Engineer: The target is an HD domain-containing protein from Desulfobulbales: MEFTSLPRLNRPGLPLMPSMSSAANNMTSSTKMLAANYPSVSECLQYIEDFAMLDNIRDHSRQVARVAAALTDQLCLVPSVRELPERGLVVAGALLHDIAKTRCLREGCRHAEIGGQICLDLGFPEIAQIVSEHVIYSSFDPGRYRDGYIDARGLVYYADKRVLHDQVVSLDERLVYIIDRYGKKDPAIIAAIRVNFSTCYLLEDLLFSFLDFPPEKTILSVSDVSL

The starting nanobody is: QVQLVETGGGLVQPGGSLRLSCTASGFGFSPSVMNWVRQAPGKGLEWLSGIFSNAAVIYYVDSVKGRFTISRDNAKNTLYLQMNSLQPDDTAVYFCARLQEPRGGPYAIPGYWGQGTQVTVSS

Folding the sequences together gives this model.
Amino acid sequence: MEFTSLPRLNRPGLPLMPSMSSAANNMTSSTKMLAANYPSVSECLQYIEDFAMLDNIRDHSRQVARVAAALTDQLCLVPSVRELPERGLVVAGALLHDIAKTRCLREGCRHAEIGGQICLDLGFPEIAQIVSEHVIYSSFDPGRYRDGYIDARGLVYYADKRVLHDQVVSLDERLVYIIDRYGKKDPAIIAAIRVNFSTCYLLEDLLFSFLDFPPEKTILSVSDVSL
Amino acid sequence: QVQLVETGGGLVQPGGSLRLSCTASGFGFSPSVMNWVRQAPGKGLEWLSGIFSNAAVIYYVDSVKGRFTISRDNAKNTLYLQMNSLQPDDTAVYFCARLQEPRGGPYAIPGYWGQGTQVTVSS
Repeated sequence: MEFTSLPRLNRPGLPLMPSMSSAANNMTSSTKMLAANYPSVSECLQYIEDFAMLDNIRDHSRQVARVAAALTDQLCLVPSVRELPERGLVVAGALLHDIAKTRCLREGCRHAEIGGQICLDLGFPEIAQIVSEHVIYSSFDPGRYRDGYIDARGLVYYADKRVLHDQVVSLDERLVYIIDRYGKKDPAIIAAIRVNFSTCYLLEDLLFSFLDFPPEKTILSVSDVSL
Repeated sequence: QVQLVETGGGLVQPGGSLRLSCTASGFGFSPSVMNWVRQAPGKGLEWLSGIFSNAAVIYYVDSVKGRFTISRDNAKNTLYLQMNSLQPDDTAVYFCARLQEPRGGPYAIPGYWGQGTQVTVSS
């Protein structure tokens, strides 16, 4: 089985232009445009096969995608949210966030770093950013979140911390698991894990400050999500 | 080669001030989450403060909040800790540390740190 760069027939990754019929007044609806360059769900599932991700990692990644998509869908309904990433970008980032994990479990590499490079080499720089920061969200800016500017990196980072294996769990449950599994009874490692999770607790507070339900009810919003 | 070099420690009387510096090389300082950690004589490590890449997120433990100020200068690859109102309980070796993903796991560790600088608060 081969892990590495396979030739891909991917389109050059650039957005197809929409129909010309919508040109008049501008609307660019958006601003945003955002056309982020990202794979479709079907293409993500093919990459998951191509990189031979283990079945449990696939199940985890699908559940992370459901949590991130559910939150994106709920935030989309909130008028005070001023910037929200495209749902497709969030879903693709979540599906691929562990693209290097199967390899790195075998080889002992840093899966966020290697996965980011894989996505960059595949031609998806926005996905690469999401993947690179999904373990430690080093560029987090709580002031922008308070002001309603939400990005895909934060949604995937948060969703990943709310999923243990393939189950939606609280941040407390995930933290206890990570400390028990990886803390090695080493105070310095445990402290670093807690510092990272304190970032995630703040992110949770800011995200849910826009929503009308508490984090404990996240599973209810996930049950009907389709990717 | 990764290096973190702490300076600025010394002997100071209670109520005094010191400014610690940590100069980094061999890794991407600007995108890194950087931290101050200390170890008092006969005690374990205490994580004091952290600062994210653009200084948008800053953390302090309660025992130093209001007295210590973390800052960074990304152009100089340097992390700072301004320590005011020092008390004997602040006597420790002070280290700076980068927070990073380890090989083989989905968590954070203090990935690199220096040899530390001694701070002694004594009358």

Analyst: Every structure and binding verdict here is predicted from a modelled interface, not measured.

Engineer: Numbering each chain sequentially, the binder's CDR2 residue Phe52 rests against target Ser138, Phe140 and Thr199. Which word fits the predicted binding of p.Phe52Asn: stronger or weaker?

Analyst: Stronger, so this candidate becomes the parent for further substitutions. Asn52 hydrogen-bonds to the backbone of target Ser138 and Phe140. That exposed loop backbone probably suits a small amide better than an aromatic ring.

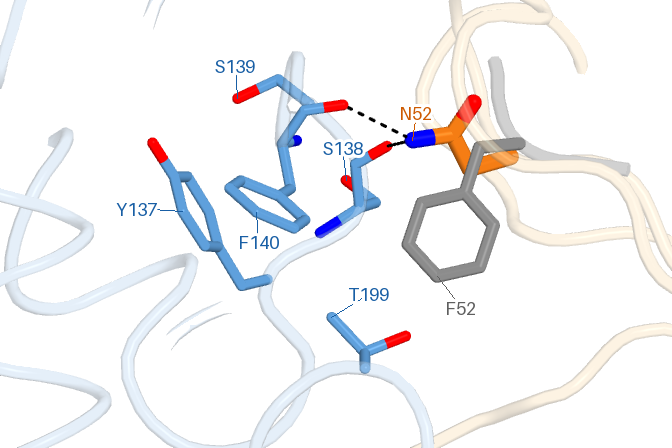
The p.Phe52Asn site, with the old side chain gray, the new one orange, and target Tyr137 to Phe140 and Thr199 blue. Here and below, any dashes link polar atoms that lie close in one sampled model; the description keeps to bonds found in a majority of the models.

Engineer: In CDR3, Leu99 touches target Ile136 and Ala192. True or false: p.Leu99Arg weakens predicted binding.

Analyst: True, by a large margin, so leucine stays. Arginine reaches target Ile136 and Val195, but the pose shifts, and binder Ala108 and Pro110 lose target Asn196 and Ala188, respectively. A long, charged side chain likely fits this hydrophobic patch poorly.

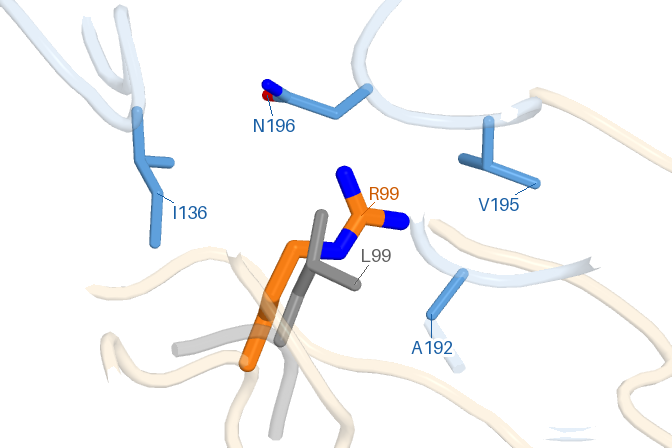
The p.Leu99Arg site with target Ile136, Ala192, Val195 and Asn196.

Engineer: CDR3's Glu101 hydrogen-bonds with target Arg110, His111 and Ala112. Tell me whether p.Glu101Gln affects predicted binding.

Analyst: It doesn't appear to, and the parent stands. Glutamine still bonds to the target's His111 side chain and Ala112 backbone, which suggests the negative charge is dispensable.

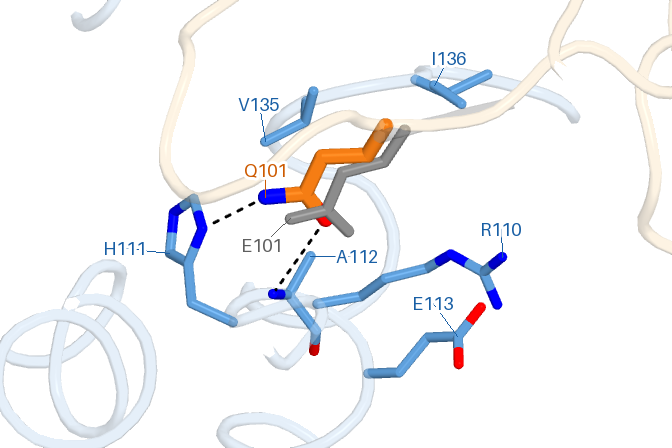
The p.Glu101Gln site with target Arg110 to Glu113, Val135 and Ile136.

Engineer: CDR3's Arg103 lies against target Gly108, Cys109 and the similarly charged Arg110. True or false: relative to the parent, p.Arg103Pro is expected to favor binding.

Analyst: False; predicted binding is about the same, so arginine remains. Proline keeps target Gly108 and Cys109 in a shifted pose. Any relief from repulsion may be cancelled as binder Arg98 moves near target Arg110.

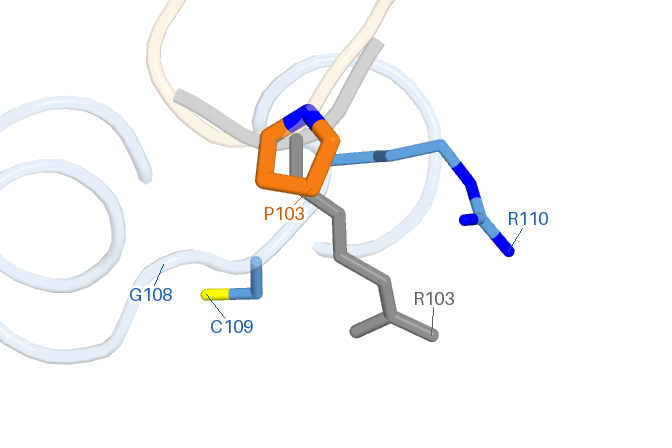
The p.Arg103Pro site with target Gly108, Cys109 and Arg110.

Engineer: CDR3's Tyr107 nestles against target Tyr182, Ile189 and Ile193. Weaker or stronger: the binder with p.Tyr107Leu?

Analyst: Weaker in the prediction, so tyrosine is kept. Leucine meets target Ile193 and Asn196 but gives up Tyr182 and Ile189, and the binder shifts. The broad ring seems to span this helical surface better.

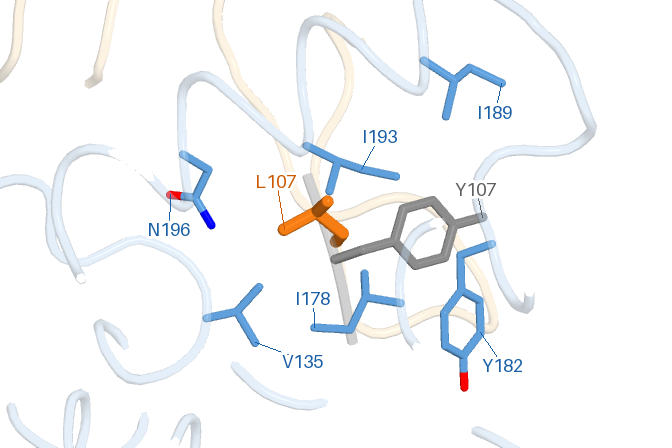
The p.Tyr107Leu site with target residues including Tyr182, Ile189, Ile193 and Asn196.

Engineer: CDR3's Pro102 only grazes target Cys109 and Arg110. Is the p.Pro102Ala candidate a stronger binder than the parent?

Analyst: Yes, it is predicted to be stronger, and it becomes the parent. Alanine makes just as little contact, but neighboring Glu101 gains a hydrogen bond to the backbone of target Glu113. Removing proline's constraint may let the loop settle more favorably.

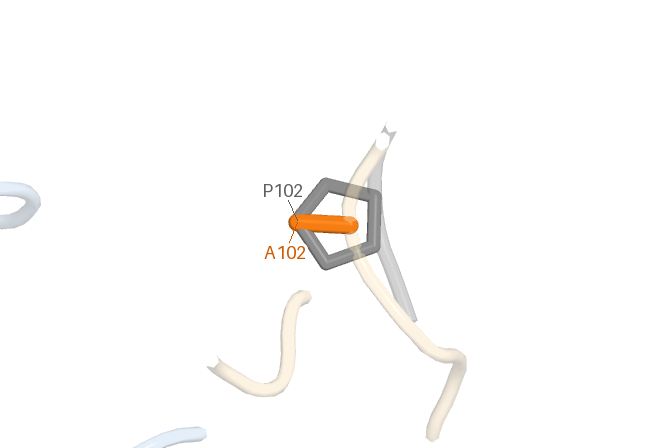
The p.Pro102Ala site, with no target residue near enough to draw.

Engineer: CDR3's Gln100 leans on target Arg110. Pick the word for the predicted binding of p.Gln100Leu: stronger or weaker?

Analyst: Neither; about equal, so glutamine stays. Leucine touches the same arginine, suggesting that this contact does not depend on an amide.

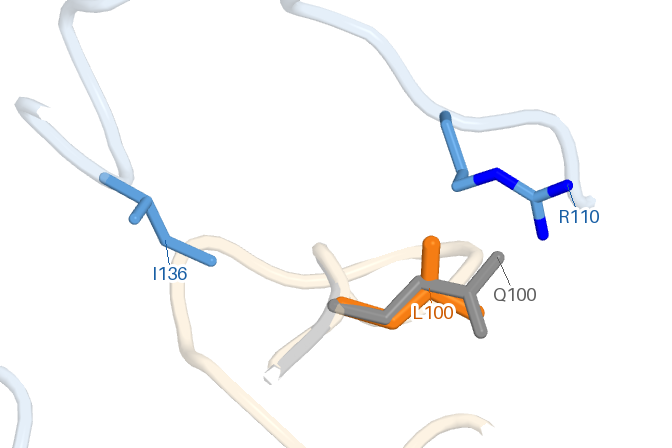
The p.Gln100Leu site with target Arg110 and Ile136.

Engineer: CDR3's Gly105 lightly brushes target His111 and Tyr182. True or false: p.Gly105Ser makes a weaker binder.

Analyst: True, predicted binding is far weaker, and glycine is retained. Serine presses on target Tyr182, while binder Leu99, Arg103 and Ala108 lose target Ala192, Cys109 and Asn196, respectively. Other contacts form, so these losses hardly explain the size of the drop. The loop may need glycine's small size or its unusual backbone angles.

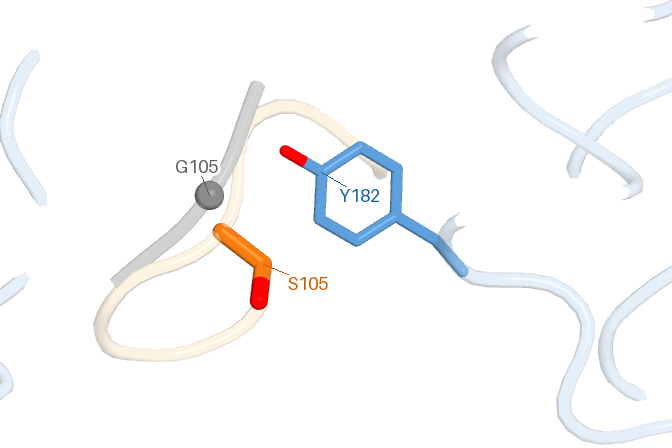
The p.Gly105Ser site with target Tyr182.

Engineer: CDR3's Pro110 sits against target Ala188 and Ile189. Tell me whether p.Pro110Phe affects binding.

Analyst: It seems to: predicted binding improves, making this the new parent. Phenylalanine covers target Ala191 and Ala192, taking over from the binder's framework Trp47, while binder Tyr59 gains contact with target Ser198. The small alanines probably leave a flat stretch of helix that suits a large ring.

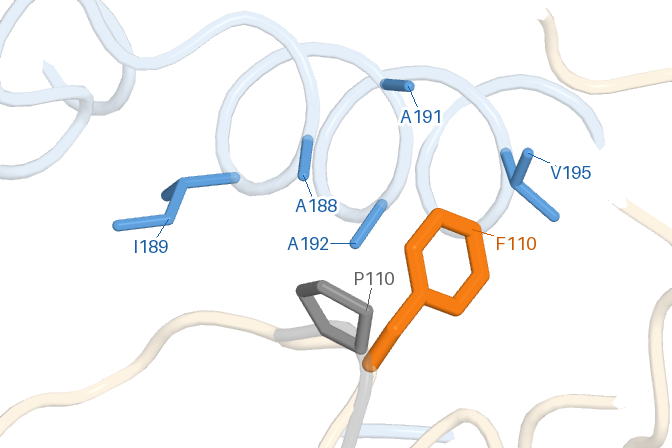
The p.Pro110Phe site with target Ala188, Ile189, Ala191, Ala192 and Val195.

Engineer: CDR2's Ser53 hydrogen-bonds to the backbone of target Ser138. True or false: relative to the parent, p.Ser53Val would favor binding.

Analyst: False; computed binding is essentially unaffected, and serine stays. Valine rests on target Ser138 and Ser139, while the hydrogen bonds from binder positions 31, 53 and 54 disappear. Added nonpolar contact may make up for them.

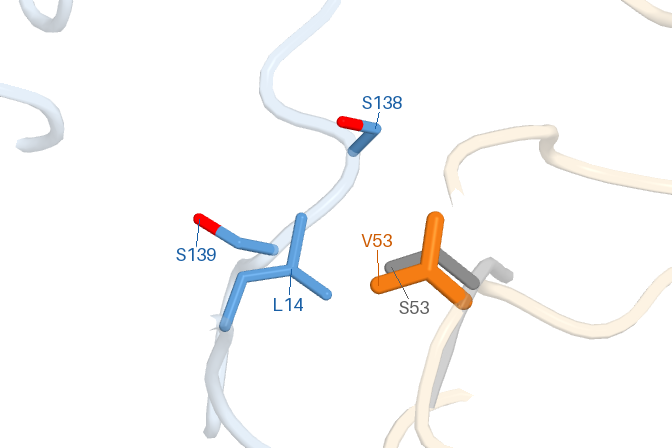
The p.Ser53Val site with target Leu14, Ser138 and Ser139.

Engineer: In CDR1, Pro31 hydrogen-bonds through its backbone to target Ser138. Weaker or stronger: the binder with p.Pro31Lys?

Analyst: Neither, as modelled, so the parent is unchanged. Lysine makes the same backbone bond, which is probably why the side chain matters little.

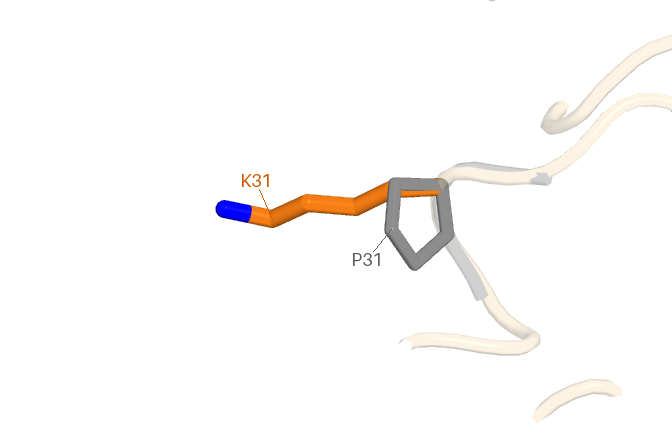
The p.Pro31Lys site, with no target residue near enough to draw.

Engineer: CDR3's Ile109 contacts target Ile189. Is the p.Ile109Val candidate a stronger binder than the parent?

Analyst: No, it is predicted to be equivalent, and isoleucine remains. Valine still reaches target Ile189, so the shorter branched side chain apparently suffices.

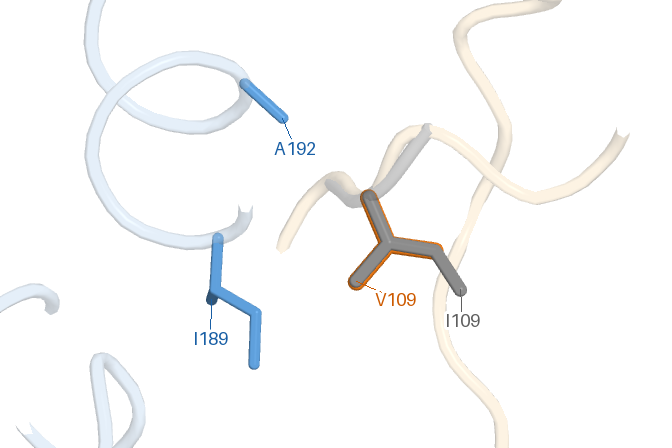
The p.Ile109Val site with target Ile189 and Ala192, the old binder overlaid on the new pose.

Engineer: Binder Glu101 now hydrogen-bonds along target Arg110 to Glu113 and touches Val135. Which word fits the predicted binding of p.Glu101Phe: stronger or weaker?

Analyst: Weaker, so glutamate stays. Phenylalanine keeps the backbone bond to target Arg110 and adds contact with Ser132 and Ile136, but loses the hydrogen bonds to His111, Ala112 and Glu113. Since glutamine is tolerated, this site likely needs a polar partner more than a charge.

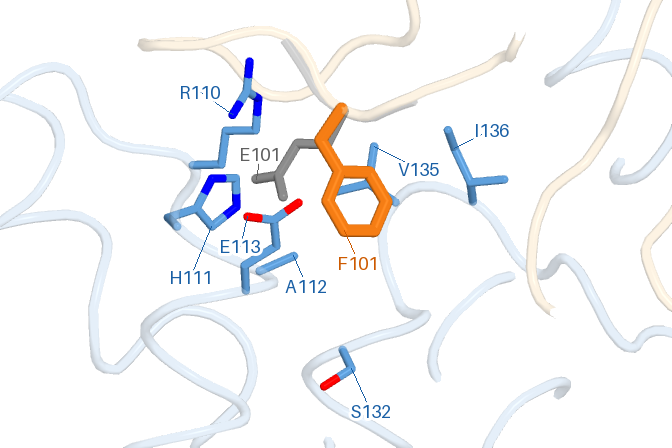
The p.Glu101Phe site with target Arg110 to Glu113, Ser132, Val135 and Ile136.

Engineer: CDR2's Val57 touches target Pro142. True or false: p.Val57Met makes a weaker binder.

Analyst: False; predicted binding hardly moves, and valine is kept. Methionine reaches target Phe140 and Leu202 as well as Pro142, but the cost of ordering a flexible side chain may offset that gain.

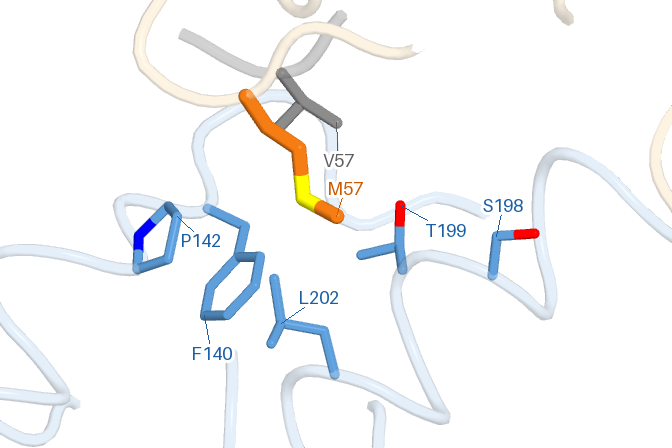
The p.Val57Met site with target Phe140, Pro142, Ser198, Thr199 and Leu202.

Engineer: Which design is best overall?

Analyst: The one carrying p.Phe52Asn/p.Pro102Ala/p.Pro110Phe, which is predicted to bind far better than the starting nanobody. Its sequence is: QVQLVETGGGLVQPGGSLRLSCTASGFGFSPSVMNWVRQAPGKGLEWLSGINSNAAVIYYVDSVKGRFTISRDNAKNTLYLQMNSLQPDDTAVYFCARLQEARGGPYAIFGYWGQGTQVTVSS

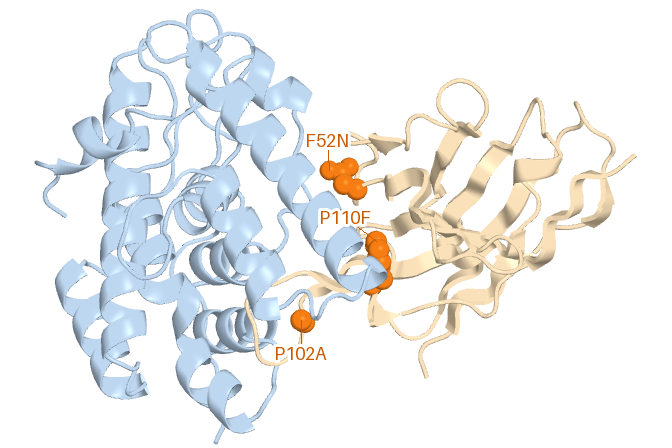
The whole final complex, with the target pale blue, the binder pale orange and the p.Phe52Asn/p.Pro102Ala/p.Pro110Phe side chains as orange spheres.

Engineer: What does this target want from a binder?

Analyst: The predictions favor hydrophobic CDR3 side chains against target Ile136 and the helical surface from Tyr182 to Ile193: leucine at binder position 99 and aromatic rings at 107 and 110. Where the target offers backbone, they favor hydrogen-bonding side chains, with asparagine at binder position 52 and glutamate or glutamine at 101. Within CDR3 they prefer alanine at 102 and glycine at 105, probably for loop shape.

They disfavor arginine at 99, phenylalanine at 52 or 101, proline at 102 or 110, serine at 105 and leucine at 107. Binder positions 31, 53, 57, 100, 103 and 109 each tolerate the one alternative tried, with no clear predicted gain.